Researcher: The site on the transposon Tn10 TetD protein from Clostridium poses a mixed chemical problem. An exposed strand needs backbone hydrogen bonds, while the helices beside it present greasy and aromatic side chains among charged ones. A 64-residue minibinder has to suit both surfaces.

The target is: MKWLKQLSQVIDYIENNLDGVISYDEAAKIACCSTYYFQRIFSYVTGITLSEYIRRRRMTKAAFELETTNKKVMDIGLKYGYKSPTAFNRAFQSVHGVSPIAARAQGTTLNTYPPISFSISVIGGENMRYRIETKETIRIVGVRTALQEDMEWLTV

The starting binder is: HPEPPKVKIVIKNDGDGIRTLNVTVEQNGRKIEFQLIVEGKSEKDPELPEADETRFALLLRDSL

Structure prediction before any mutation:
Amino acid sequence: MKWLKQLSQVIDYIENNLDGVISYDEAAKIACCSTYYFQRIFSYVTGITLSEYIRRRRMTKAAFELETTNKKVMDIGLKYGYKSPTAFNRAFQSVHGVSPIAARAQGTTLNTYPPISFSISVIGGENMRYRIETKETIRIVGVRTALQEDMEWLTV
Amino acid sequence: HPEPPKVKIVIKNDGDGIRTLNVTVEQNGRKIEFQLIVEGKSEKDPELPEADETRFALLLRDSL
């Protein structure tokens, strides 16, 4: 399996378990890395630590639930892995700048942190399987650009 | 013995939520340039040792 696909599967694993247990060892296993190496690569590639990514995602989902439901603040905190109202409040304020109760009462704009996603595109090269289009407007289009021209004139 | 690869990685953080890693790998007189686009808010550009950068770049190339 291509490694970029494994990285995307790590994101899927995290996203499917934001309201449960997330194991760093399991995430690293999906990426076929040691836990130490994976955490370094994750931070290098994404620009945020794995723990901070998880925290931001959990607090983004918590904010959505505060806005759209009448669930108790404590129950939302427990859902996203915070064992006390104090811990949840601190994490929520750290991410959003306001308390959970204030966010619910005000209906204000909060910091939204979307899931990370990856895409890769070839810019140039001699032994490419795909036709190179442009950096600005396309990603990889060898399959879609096999028109009246040669399908793949850059072949390994 | 294949020649050791020459690897260059340039990281750019664009506006809100776009991080681009431009990677160049040159090996055995052959050169490939590709761009990994990461969508999500980032804060930092941590460093990797050169060997880890090379390993990462080769993993990405082999994913193409």

How do they meet?

Modeller: All structures and outcomes here are computed, and none of these binders has been made or tested. The binder's third strand pairs with the target strand running from S117 to E126. Its helix lies against target W3, Y37, I41, Y44 and V45, and the loop connecting these two elements passes target R40, G47 and R56. Each step makes a substitution in the parent, the best design so far, and is compared with it.

Researcher: What does K41F do in that connecting loop?

Modeller: It is inferior by the score, so lysine stays. K41 rests against target Y113, whereas the phenylalanine meets target I48 and I116. Farther off, binder S63 loses its hydrogen bond to the backbone of target L4. The ring finds hydrophobic partners, but in this parent they apparently do not repay what is lost.

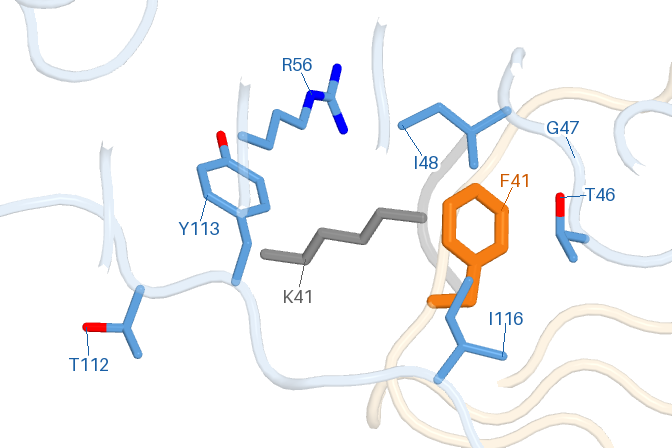
K41F is shown with the old side chain in gray, the new one in orange and target residues, including I48, Y113 and I116, in blue. Here and below, any dashes link polar atoms that lie close in one sampled model; the discussion ignores those that don't recur across predictions.

Researcher: And I37K, in the third strand?

Modeller: The score is about level, and the parent stands. Both residues pair with target S119 through the backbone. That bond needs no particular side chain, which probably explains why a charge can replace a branched hydrocarbon.

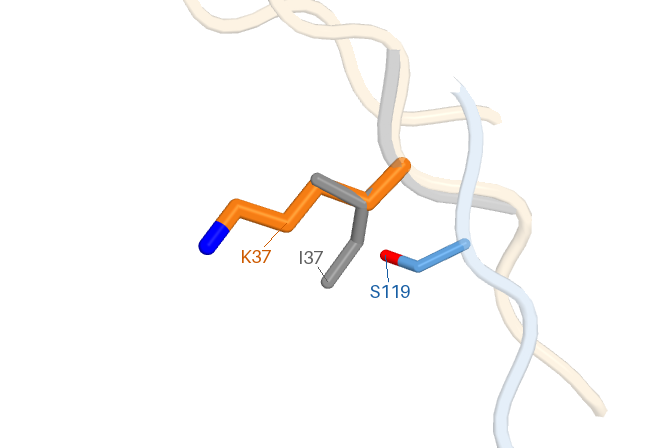
I37K appears beside target S119, with the old binder laid onto the new pose.

Researcher: What about a ring there, I37Y?

Modeller: Again the score hardly moves, so isoleucine remains. Tyrosine keeps the backbone bond and also leans on target S119, but the binder shifts and its S63 loses the bond to target L4. The added contact brings no evident net benefit.

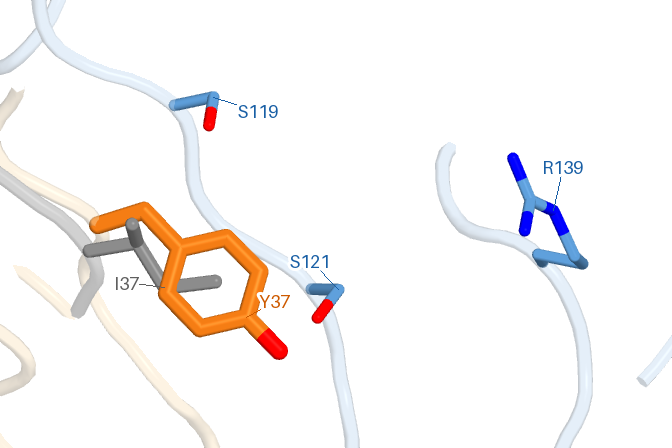
I37Y is drawn with target S119, S121 and R139.

Researcher: How does K31H fare, at the start of that strand?

Modeller: It roughly ties with the parent and is not kept. K31 makes a backbone hydrogen bond with target E126, while histidine only grazes target G125 and E126. This end of the pairing seems able to loosen at little cost.

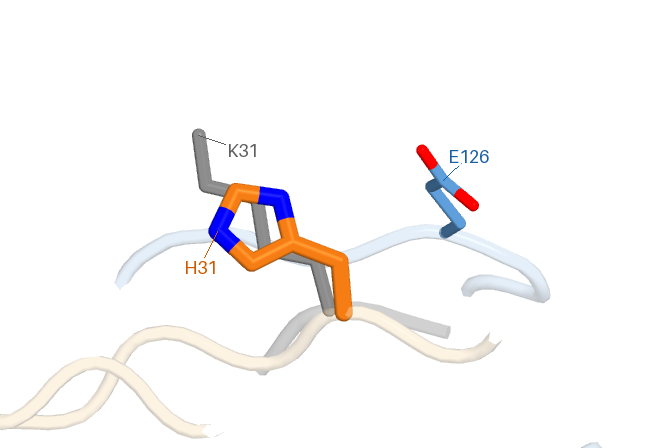
K31H is shown next to target E126.

Researcher: What happens with L60Y, in the binder's helix?

Modeller: That variant is far inferior by the score and is dropped. L60 sits against target W3 and I120, bridging the target's helical and strand surfaces. With tyrosine, the binder has no reliable predicted placement, so there are no new contacts to read. A larger ring bearing a hydroxyl plausibly fits poorly in this greasy space.

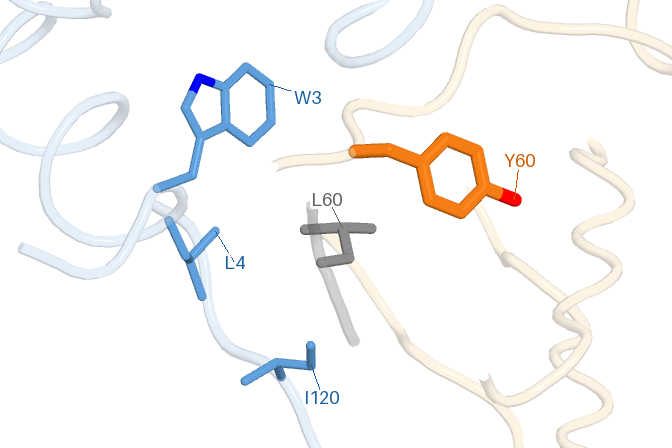
L60Y is laid onto the earlier design's pose, near target W3, L4 and I120.

Researcher: And F34W, back in the third strand?

Modeller: By the score it is inferior, and phenylalanine stays. F34 contacts target I120, and tryptophan reaches target V122 as well. However, the binder moves: its L21 gains target V45, but its P46 leaves target Y44, its L64 leaves target I120, and its S63 loses the bond to target L4. Accommodating the bigger ring seems to disturb the fit elsewhere.

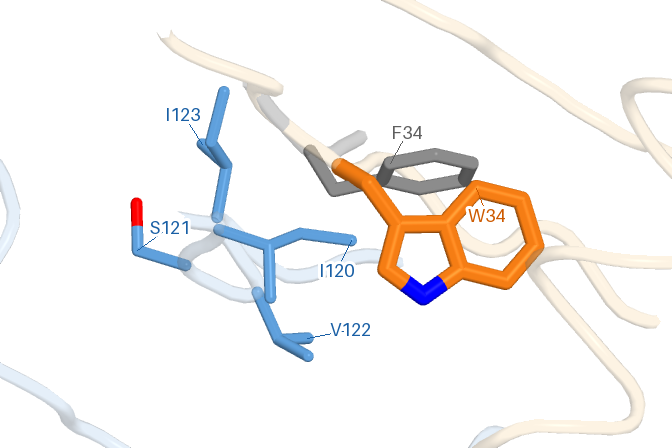
F34W appears alongside target I120, S121, V122 and I123.

Researcher: What comes of L48S, in the connecting loop?

Modeller: A design far inferior by the score, so leucine is retained. Binder L48 nestles among target R40, I41 and Y44, and with serine no dependable arrangement of the complex emerges. A small polar side chain presumably cannot cover the hydrophobic surface that leucine does.

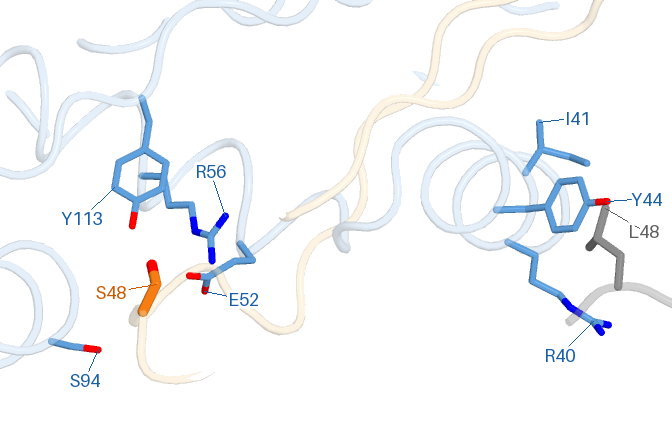
L48S is overlaid on the earlier design's pose, with target residues including R40, I41 and Y44.

Researcher: And its neighbour, with P49I?

Modeller: The score is essentially unchanged, and proline stays. P49 touches target R40, while isoleucine touches target S43 in a shifted pose. Binder A51 picks up target Y44, but binder S42 and E43 lose their contacts with target G47. The gains and losses may simply cancel.

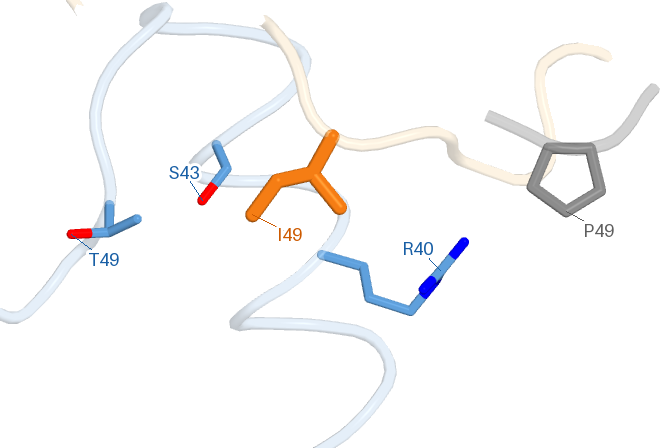
P49I is drawn with target R40, S43 and T49, the old binder laid onto the new pose.

Researcher: How about R19H, in the second strand?

Modeller: It is inferior by a wide margin on the score and is discarded. R19 hydrogen-bonds to the backbone of target Y44 and V45 and lies across target T46 and G47. Arginine's long reach and positive tip suit the exposed carbonyls at a helix end. Histidine holds no lasting contact, probably being too short, and as the pose shifts, binder I9, I11 and L21 all leave target Y44.

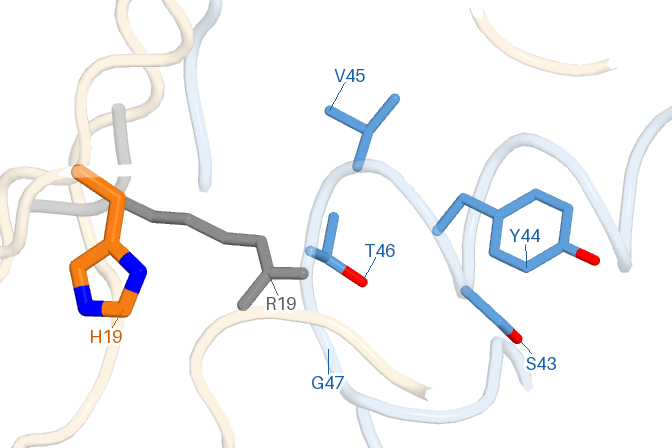
R19H is shown by the target stretch from S43 to G47.

Researcher: What does F56L do in the helix?

Modeller: It is far superior by the score and becomes the parent. Phenylalanine contacts target W3, I41, Y44 and V45. Leucine keeps all but I41, and binder L21 now reaches target V45. My inference is that a smaller, more adaptable hydrophobic side chain lets the surrounding surfaces settle together.

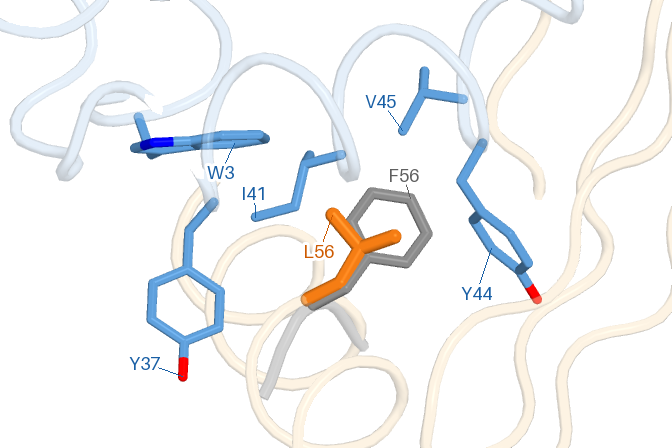
F56L appears among target W3, Y37, I41, Y44 and V45.

Researcher: On that parent, what about P49W?

Modeller: The score puts it far inferior, so proline remains. The contact with target R40 disappears, and tryptophan merely brushes target Y44 and G47. The binder shifts, gaining contacts with target M1 and P114, but its I9 and L21 come away from target Y44, and L21 from target V45 too. The bulky ring appears to unseat the binder without finding a place of its own.

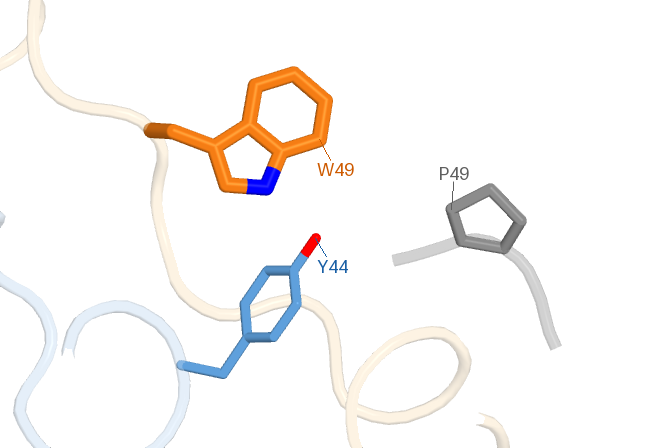
P49W is shown near target Y44, with the old binder laid onto the new pose.

Researcher: And I11P, in the first strand?

Modeller: This one is superior by the score and is carried forward with F56L. Proline touches target Y44, just as isoleucine does. Elsewhere, binder V38 gains target V45, and binder K41 gains target P114 and a hydrogen bond from its backbone to target R56, while binder E53 lets go of target Y44. Proline often disrupts strands, but here its constrained backbone may favor a subtly better fit.

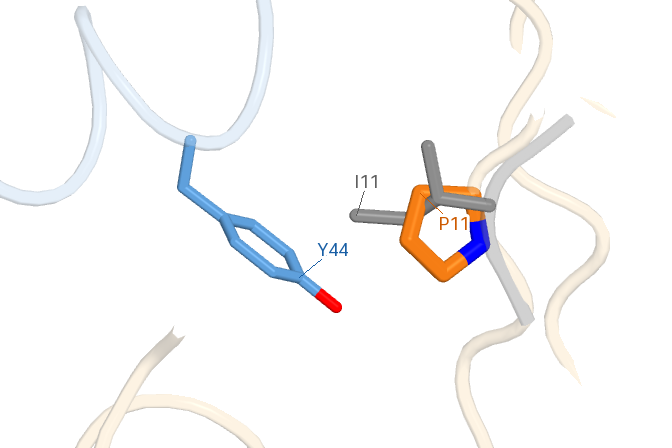
I11P is drawn beside target Y44.

Researcher: What does K41F do in this background?

Modeller: Now it is superior by the score, and it joins the parent. Lysine contacts target Y113 and P114, with hydrogen bonds to target R56 and T112. Phenylalanine gives up those bonds but lies among target I48, Y53, R56, R57, Y113 and P114, where aromatic rings and the hydrocarbon stems of arginines suit it. Binder D52 also loses a bond to target Y37. The earlier substitutions seem to make this pocket accessible, though the steps cannot say whether F56L, I11P or both are responsible.

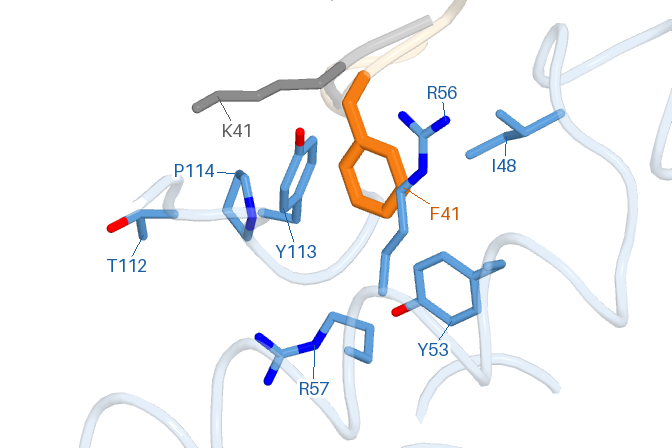
K41F appears with target residues including I48, Y53, R56, R57, Y113 and P114.

Researcher: How does L48F fare in the same loop?

Modeller: It comes out far inferior by the score, and leucine stays. Leucine's contacts with target R40, I41 and Y44 vanish, and the ring finds no stable partner. Binder E43 also loses its backbone bond to target G47, and binder F41 leaves target P114. Taken with serine, this suggests that the position needs leucine's size and shape as well as its greasiness.

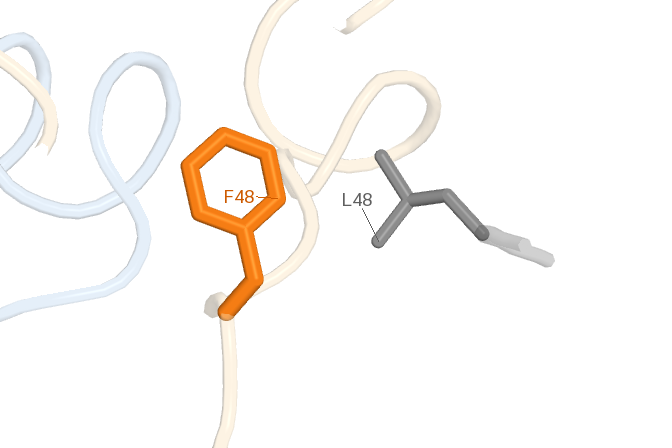
L48F is shown with the old binder laid onto the new pose and no target residue near enough to draw.

Researcher: And P49Y?

Modeller: By the score it is far inferior, so it is left behind. Proline rests on target R40, whereas tyrosine only skims target R40, S43, Y44 and T49, and binder P46 loses target S43. Isoleucine is tolerated here, albeit in an earlier parent, so the trouble is more likely aromatic bulk than the absence of proline.

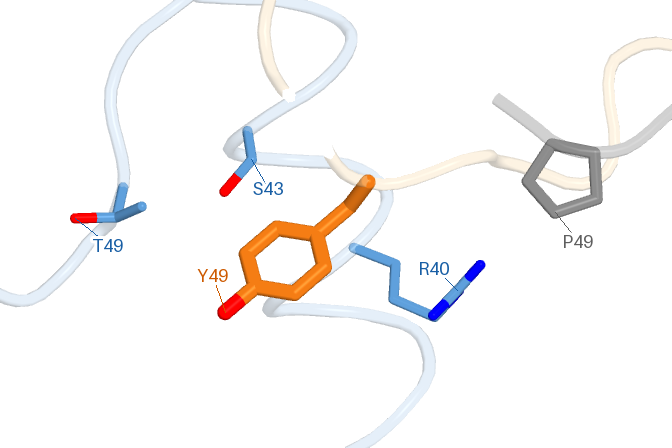
P49Y is drawn near target R40, S43 and T49, the old binder laid onto the new pose.

Researcher: What about K31N, in the third strand?

Modeller: It scores on a par with the parent, which is retained. Asparagine preserves the backbone bond to target E126 but lacks lysine's additional packing against that residue. Neither that packing nor the positive charge appears to matter much.

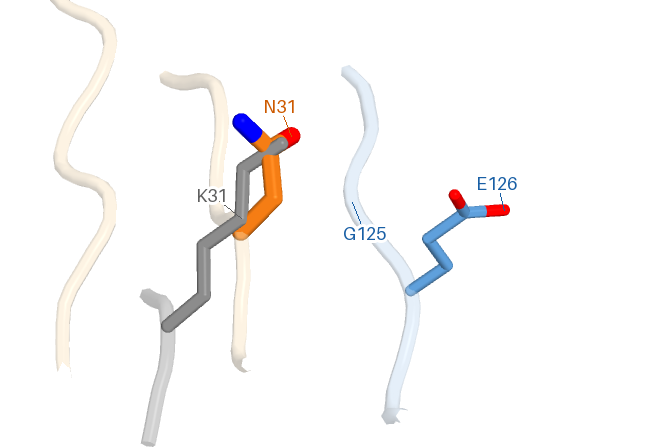
K31N appears beside target G125 and E126.

Researcher: And N28E, in the loop before that strand?

Modeller: There is no real difference in the score, and asparagine stays. N28 has only a glancing contact with target R129, and glutamate has no persistent one. An acid could in principle pair with that arginine, but no steady salt bridge is predicted.

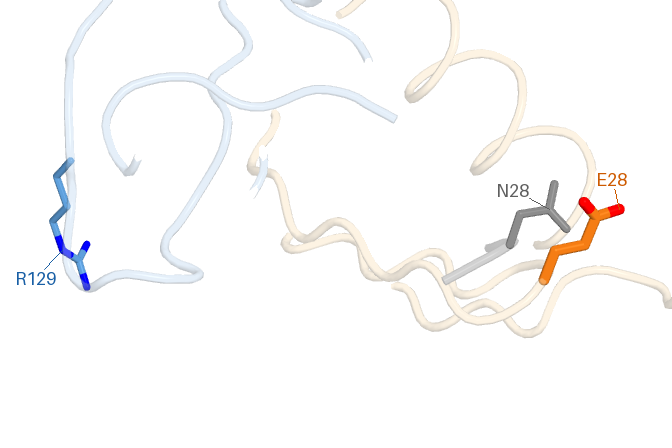
N28E is shown with target R129.

Researcher: What happens with L56F, restoring the helix's starting residue?

Modeller: The result is far inferior by the score, so leucine is kept. In this background both residues contact target W3, I41, Y44 and V45, so the identity of their partners does not explain the gap. With phenylalanine, however, binder P11 loses target Y44 and binder S63 no longer rests on target L4. That fits the idea that the ring props the surfaces apart.

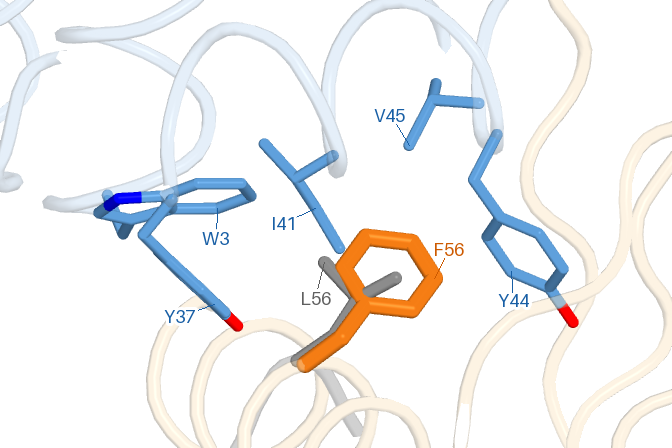
L56F is drawn among target W3, Y37, I41, Y44 and V45.

Researcher: Which design is best overall?

Modeller: The one carrying I11P/K41F/F56L. It is far superior to the start by the score, and its interface is predicted with confidence.

Its sequence is: HPEPPKVKIVPKNDGDGIRTLNVTVEQNGRKIEFQLIVEGFSEKDPELPEADETRLALLLRDSL

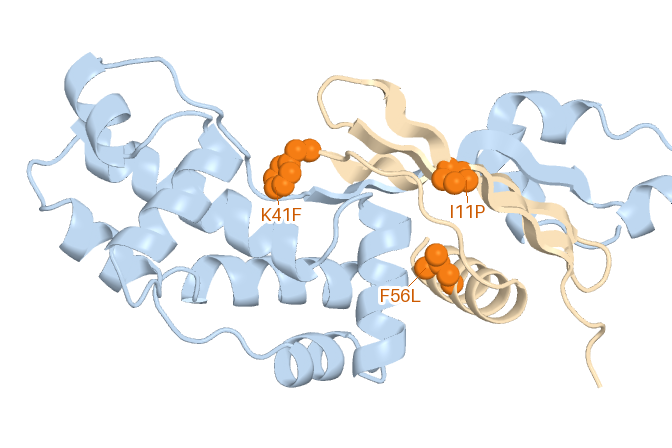
The whole final complex is shown with the target in pale blue, the binder in pale orange and the side chains changed by I11P/K41F/F56L as orange spheres.

Researcher: So what does this target want from a binder?

Modeller: The predictions favor a paired strand beside closely fitted hydrophobic side chains. Binder E33, Q35, I37 and E39 supply backbone bonds, with F34 against target I120. Leucines at binder positions 48, 56 and 60 cover the surface around target W3, I41 and Y44, and an arginine at 19 bonds to the end of a target helix. Proline is favored at binder position 11, and phenylalanine at 41 once P11 and L56 are present. The substitutions at binder positions 28, 31 and 37 make little difference.

The predictions disfavor aromatic rings at binder positions 48, 49, 56 and 60, tryptophan at 34, serine at 48 and histidine at 19. Extra bulk appears to help only where a pocket can receive it without unsettling the rest of the interface.